Nanobody variants against an archaeal iron-sulfur cluster assembly accessory protein

The target was an iron-sulfur cluster assembly accessory protein from a Thermoplasmata archaeon. Its binding site combined strands rich in hydrophobic residues, a largely polar helix and neighbouring loops.

Target sequence: MVTIEVTPSAREQVLKIMEKQGKPDSALRLYVQGGGCSGLSYGMSFDKLETGDEVAYREDGLTVVVDHASAPLLEGLKVDFLMGLEESGFKIYNPNAKETCSCGKSFSA

The binder was a nanobody of 115 residues, numbered here sequentially along the chain.

Starting sequence: QLQLVESGGGLVQAGGSMRLSCAASRNLDPYVVGWHRQAPGKQRELVAKIALDVTAYVDSVKGRFTISRDNTKNTVYLQMNSLKVEDTAVYYCAADEFLRSEEYWGQGTQVTVSS

At the outset, the binder's CDR2 lay against target Lys16, Ile17, Phe81 and Met83, while Phe98 and Leu99 of CDR3 rested around target Met44 and Phe90. All structures and changes in binding described here were computed, not measured. Each design was built from, and compared with, the best so far, called the incumbent.

The first design had tyrosine in place of Asn27 in CDR1, with phenylalanine in place of Val54 and glutamine in place of Ala56 in CDR2. Predicted affinity decreased. Val54 had packed against target Met83, while Asn27 and Ala56 had only grazed the target. The variant could not be placed reliably, leaving the cause unresolved.

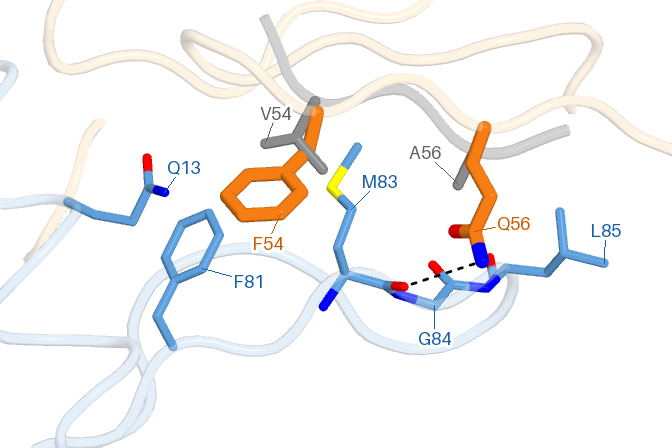
Phenylalanine at 54 and glutamine at 56 are shown near target Phe81 and Met83, with old side chains gray, new ones orange and target residues blue. Dashes in these pictures mark polar contacts in a single prediction; the description keeps to bonds found in a majority of the models.

With serine in place of Asn27, leucine in place of Ile50 and aspartate in place of Ala51, the modelled interface deteriorated. Of these residues, only Ala51 had made substantial contact, against target Phe81 and Met83. Burying a carboxylate there would probably be costly, but no dependable structure emerged to support that explanation.

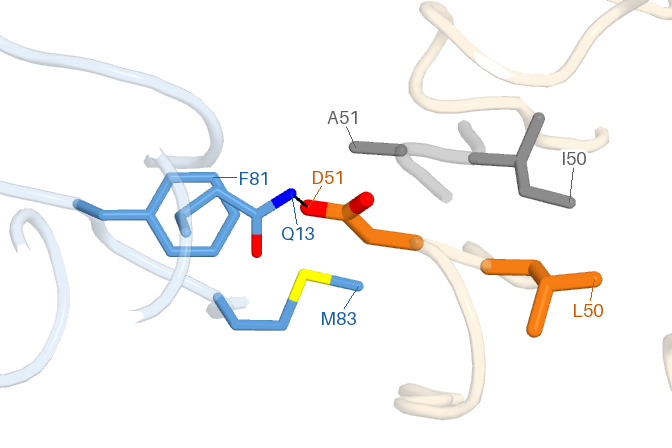
Aspartate at 51 and leucine at 50 appear with target Gln13, Phe81 and Met83.

Glutamate in place of Val54 left predicted affinity about the same. Packing against target Met83 gave way to a light touch on Phe81 and Met83, and binder Arg100 lost its hydrogen bond to the backbone of target Met44. The position apparently tolerated a charge, but the starting design remained the incumbent.

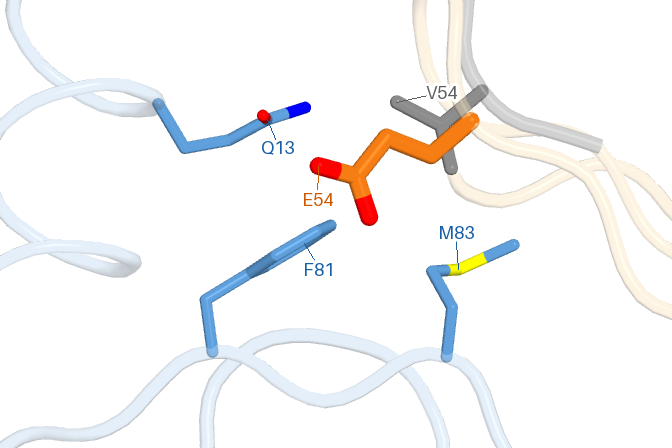
Glutamate at 54 is shown beside target Gln13, Phe81 and Met83.

Valine in place of Leu52, in CDR2, made the modelled interaction much stronger. Leucine had rested on Lys16 and Ile17 of the target helix, whereas valine lay against Gln13, Ile17 and the strand residue Phe81. Binder Val32 gained packing against target Ser88, as did binder Lys49 against target Met83. Binder Asp29 traded contact with target Lys20 for a hydrogen bond to Gln21, although binder Arg100 lost its bond to target Met44. The shorter side chain may have let the surrounding loops settle more favorably. This design became the incumbent.

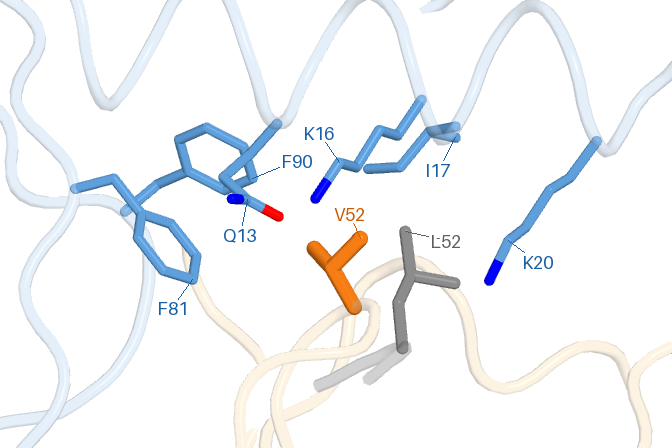
Valine at 52 appears among target Gln13, Lys16, Ile17 and Phe81.

The next design put arginine in place of Asp96 in CDR3, and predicted affinity increased. A salt bridge to target Lys105 was replaced by a hydrogen bond to the backbone of target Ser88, leaving arginine close to the like charge of Lys105. Binder Glu97 also lost its backbone hydrogen bond to that lysine, and binder Arg69 came near another positive charge, target Lys20. The new bond, with added packing of binder Val52 on target Lys16 and binder Phe98 on target Met44, presumably outweighed these costs. Arg96 was carried forward.

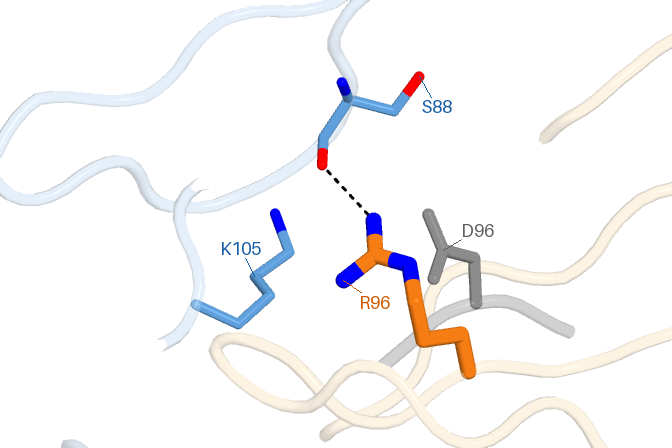
Arginine at 96 is shown with target Ser88 and Lys105.

With glycine in place of Val54, the modelled interface deteriorated sharply. Valine had covered target Phe81 and Met83, and the variant had no reliable binding arrangement. Since glutamate had been tolerated earlier, the likely problem was the complete loss of a side chain or the added flexibility of CDR2.

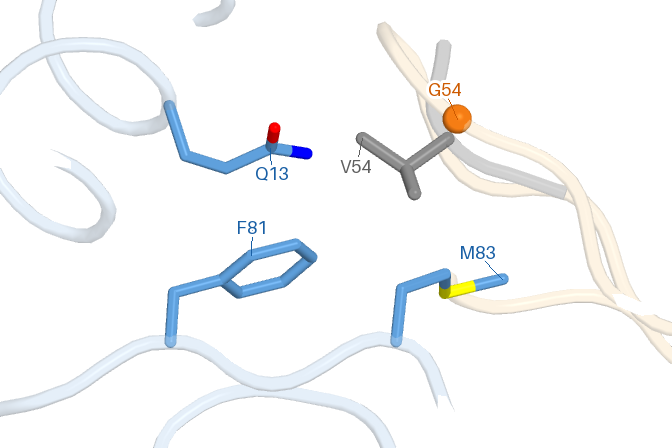
Glycine at 54 appears near target Gln13, Phe81 and Met83.

Valine in place of Pro30, arginine in place of Val54 and alanine in place of Val58 together improved the modelled interface. Proline had made no steady contact, whereas Val30 brushed target Ile17, Gln21 and Phe46. Arg54 preserved the packing on target Phe81 and Met83 and added a salt bridge to Glu12, while Ala58 gave up most of the contact with target Leu85. Binder Asp29 also gained packing against target Gln21, and binder Phe98 against target Phe81. This comparison could not apportion credit, and all three mutations entered the incumbent.

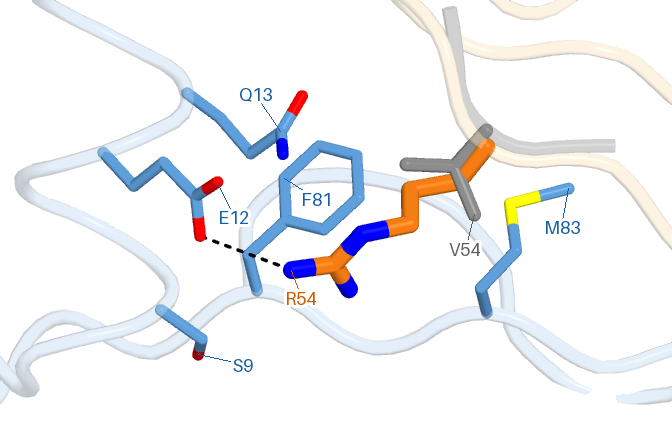
Arginine at 54 is shown with target Glu12, Phe81 and Met83.

Phenylalanine in place of Arg100, in CDR3, greatly decreased predicted affinity. Arginine had donated hydrogen bonds to target Tyr31 and the backbone of Tyr42. The aromatic ring could not do this and merely skimmed target Lys105. Binder Leu99 also lost its packing on target Phe90, and a new contact between binder Ser101 and target Cys103 evidently did not compensate.

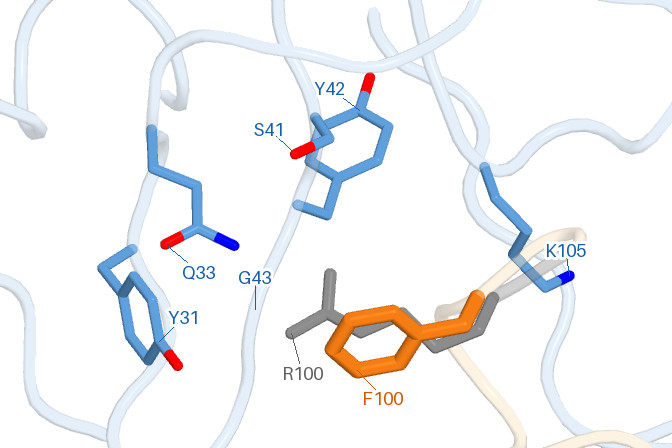
Phenylalanine at 100 appears with target Tyr31, Tyr42 and Lys105.

A design with threonine in place of Ala51, serine in place of Val52 and isoleucine in place of Asp53 gave a far weaker modelled interaction. Ala51 and Val52 had fitted against target Ile17, Phe81 and Met83, and Asp53 had hydrogen bonded to target Gln13. No trustworthy complex was obtained, but reversing this pattern of nonpolar and polar groups plausibly spoiled the match.

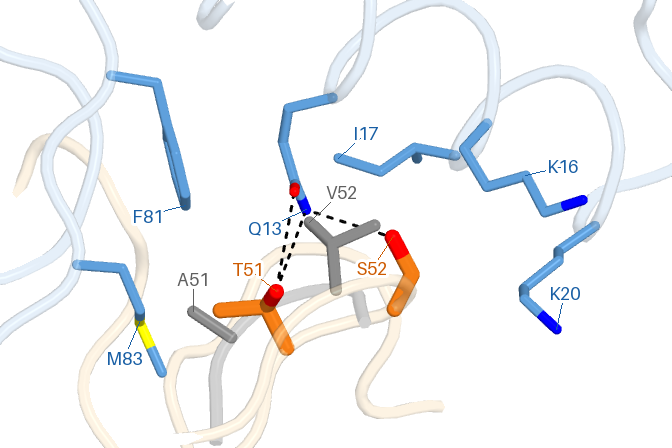
Serine at 52 and threonine at 51 are shown near target Ile17, Phe81 and Met83.

Lysine in place of Arg96 made little difference to predicted affinity, and arginine was retained. Lysine found no steady partner, so the hydrogen bond to target Ser88 disappeared, as did the packing of binder Val52 on target Lys16. The earlier gain at position 96 may therefore have owed more to removing aspartate, or adding positive charge, than to these contacts.

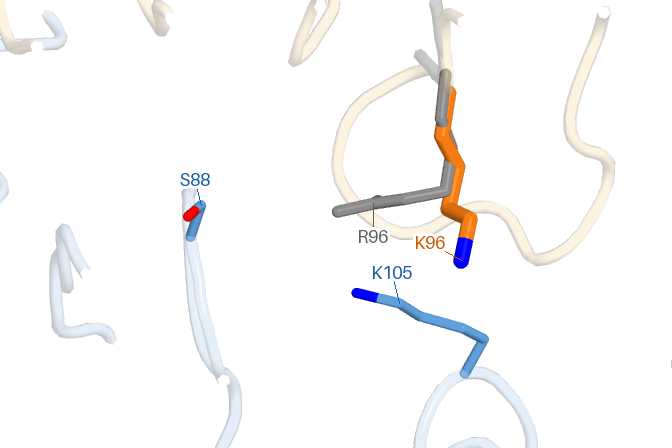
Lysine at 96 appears with target Ser88 and Lys105.

With lysine in place of Arg100, the modelled interaction was essentially unchanged. Lysine kept the hydrogen bond to the backbone of target Tyr42 but not that to Tyr31, and binder Asp29 lost its packing on target Gln21. A long, positively charged donor reaching the strand seemed sufficient. The incumbent stood.

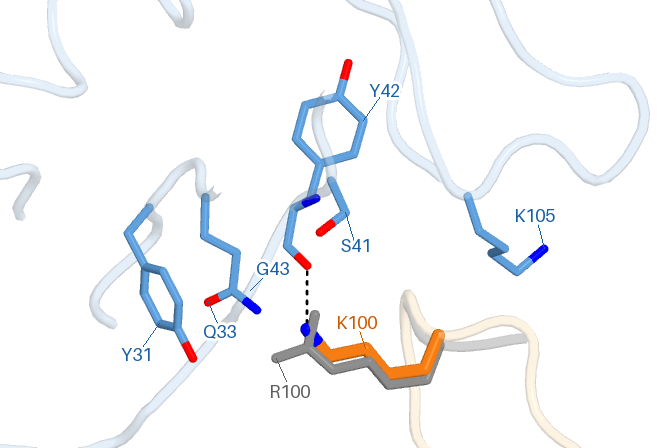
Lysine at 100 is shown beside target Tyr31 and Tyr42.

Tryptophan in place of both Ala51 and Ala56, combined with arginine in place of Phe98, caused a large decrease in predicted affinity. The alanines had sat against target Phe81, Met83 and Gly84, and Phe98 among target Met44, Phe81, Gly89 and Phe90. The variant's placement was uncertain, so crowding in CDR2 and a charge in the hydrophobic patch both remained possible causes.

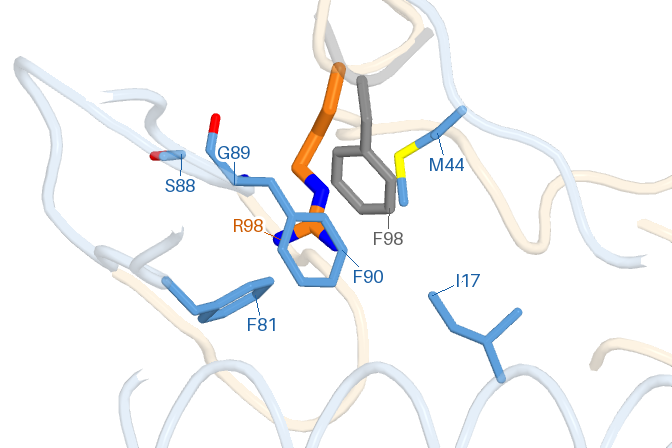
Arginine at 98, laid onto the earlier design's pose, appears among target Met44, Phe81 and Phe90.

Glycine in place of Arg100 weakened the modelled interaction. The hydrogen bonds to target Tyr31 and Tyr42 vanished, leaving only slight contact with Lys105. Binder Phe98 and Leu99 also lost their packing on target Phe81 and Phe90, respectively, suggesting that a polar anchor at 100 helped to seat its hydrophobic neighbours.

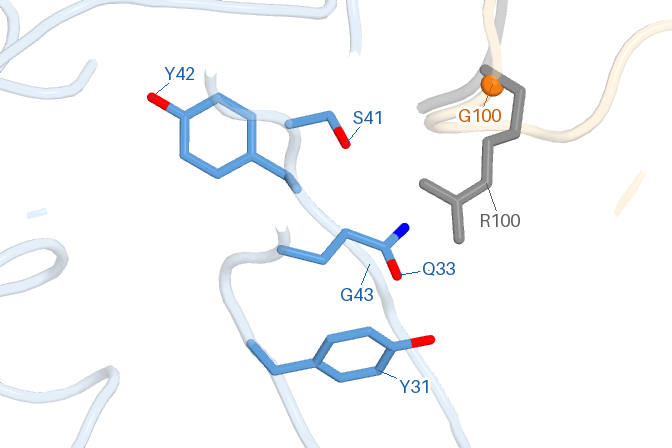
Glycine at 100 is shown near target Tyr31, Tyr42 and Gly43.

Valine in place of Arg54 restored the original residue and left predicted affinity much as it was. The salt bridge to target Glu12 was lost, while packing on Phe81 and Met83 persisted. The bridge thus appeared dispensable, and the earlier gain may have come from Val30, Ala58 or both. The incumbent kept Arg54.

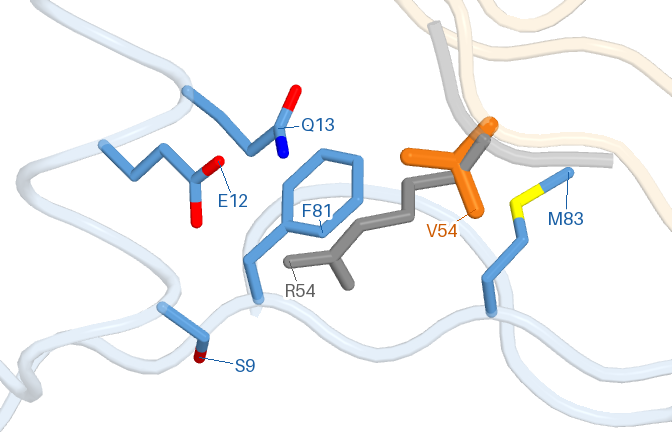
Valine at 54 appears with target Glu12, Phe81 and Met83.

With isoleucine in place of Asn27, leucine in place of Asp29 and methionine in place of Asp53, the modelled interface deteriorated severely. All had faced the target helix, Asn27 grazing Gln21, Asp29 lying against Lys20 and Gln21, and Asp53 bonding to Gln13. Hydrophobic replacements probably suited this polar surface poorly, although no reliable structure was available to show it.

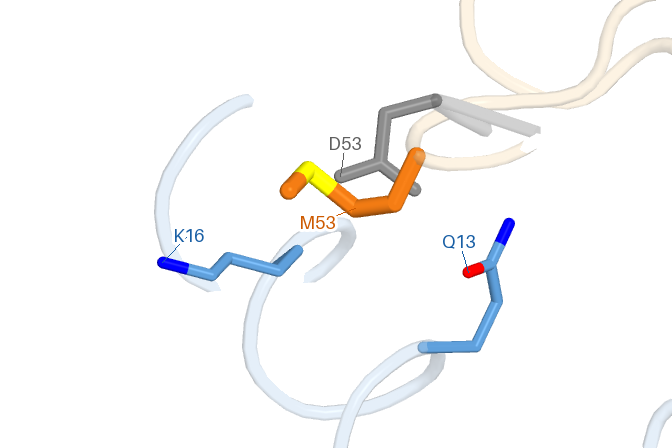
Methionine at 53 is shown beside target Gln13 and Lys16.

Tyrosine in place of Lys49, in CDR2, decreased predicted affinity. Lysine had hydrogen bonded to Ser88 and the backbone of Leu85 in a target loop. Tyrosine instead bonded to the backbone of target Gly84 and lay against Met83 and Ser88, while binder Ala56, Phe98 and Leu99 each lost some packing. The ring may have made its own contacts at the expense of the wider fit.

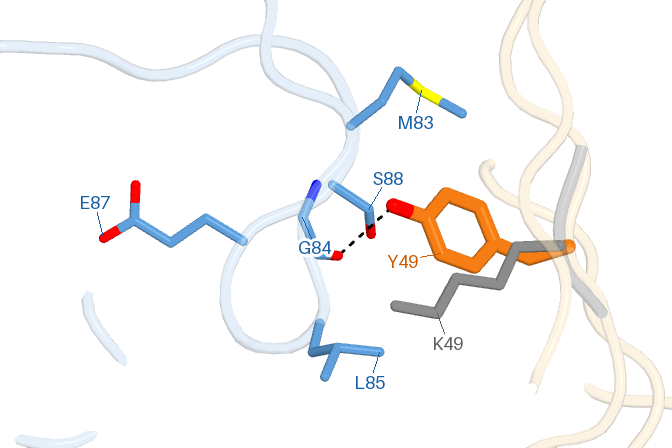
Tyrosine at 49 appears with target Met83, Gly84, Leu85 and Ser88.

Another design carried leucine in place of Val30, phenylalanine in place of Leu99 and leucine in place of Glu103, with no appreciable change in the modelled interaction. Leu30 packed against target Ile17 and Phe46, Phe99 added target Tyr42 to the existing contacts, and position 103 still had no steady partner. Binder Asn71 and Ser101 gained contacts, but Asp29 and Phe98 lost some, and Arg100 lost its bond to target Tyr42. Gains and losses apparently cancelled, and the mutations were not kept.

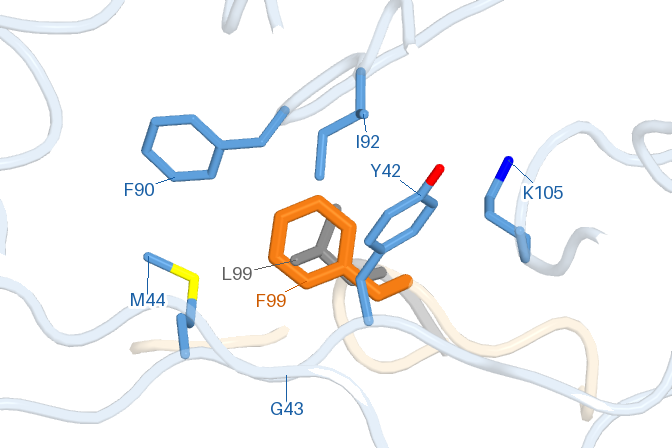
Phenylalanine at 99 is shown among target Tyr42, Met44, Phe90 and Ile92.

Glutamate in place of Asp29, phenylalanine in place of Lys49 and aspartate in place of Ser101 made the modelled interaction much weaker. Asp29 had rested on the target helix and Ser101 on target Lys105. Phenylalanine could not supply the side-chain hydrogen bonds of Lys49, but without a credible model of the complex the loss could not be assigned to one mutation.

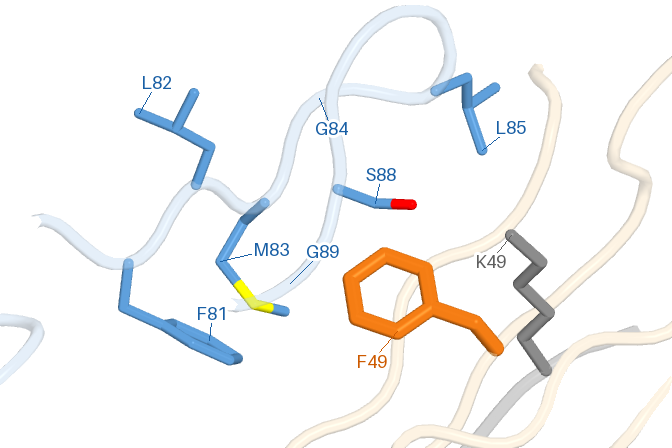
Phenylalanine at 49 appears near target Met83, Leu85 and Ser88.

With tyrosine in place of Asp53, phenylalanine in place of Tyr57 and valine in place of Phe98, predicted affinity decreased steeply. Tyr57 had scarcely reached target Leu85, so losing the bond from Asp53 to target Gln13, or the ring of Phe98 from the hydrophobic patch, seemed a likelier cause. The variant's binding geometry was too uncertain to decide.

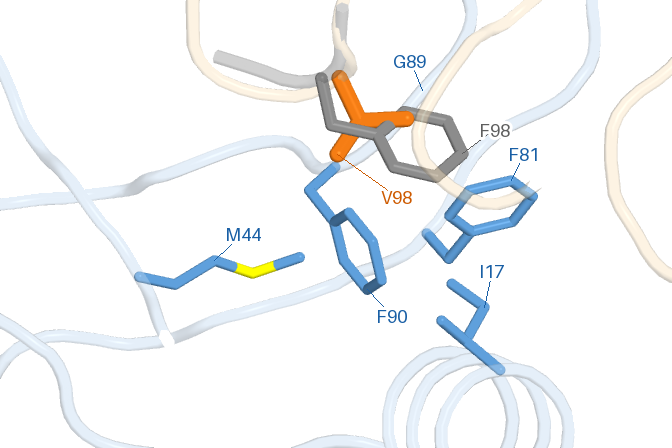
Valine at 98 is shown with target Met44, Phe81 and Phe90.

The best design overall was the seventh, which differed from the start in carrying Val30, Val52, Arg54, Ala58 and Arg96. Its predicted affinity was far higher, and its interface was modelled with confidence.

Final sequence: QLQLVESGGGLVQAGGSMRLSCAASRNLDVYVVGWHRQAPGKQRELVAKIAVDRTAYADSVKGRFTISRDNTKNTVYLQMNSLKVEDTAVYYCAAREFLRSEEYWGQGTQVTVSS

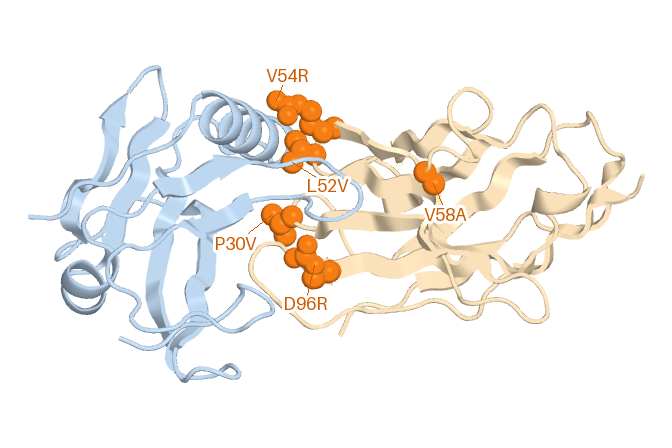
The whole final complex is shown with the target pale blue, the binder pale orange and the side chains that differ from the start as orange spheres.

Taken together, the predictions favored a closely fitted hydrophobic centre with polar contacts around it. In the binder's CDR2, this meant compact nonpolar residues near target Ile17, Phe81 and Met83, namely alanine at 51 and, most clearly, valine rather than leucine at 52. Position 54 accepted valine, glutamate or arginine. In CDR3, Phe98 and a large hydrophobic residue at 99 covered target Met44 and Phe90, although neither was varied alone. Around this centre, the predictions favored lysine at 49 for the target loop, arginine or lysine at 100 for the backbone of target Tyr42, and arginine or lysine over aspartate at 96.

The predictions disfavored glycine at 54, tyrosine at 49, and phenylalanine or glycine at 100. Less certainly, because the mutations came in groups, they also argued against bulky or polar residues at 51, replacement of Phe98, and hydrophobic residues where binder Asp29 and Asp53 met the target helix.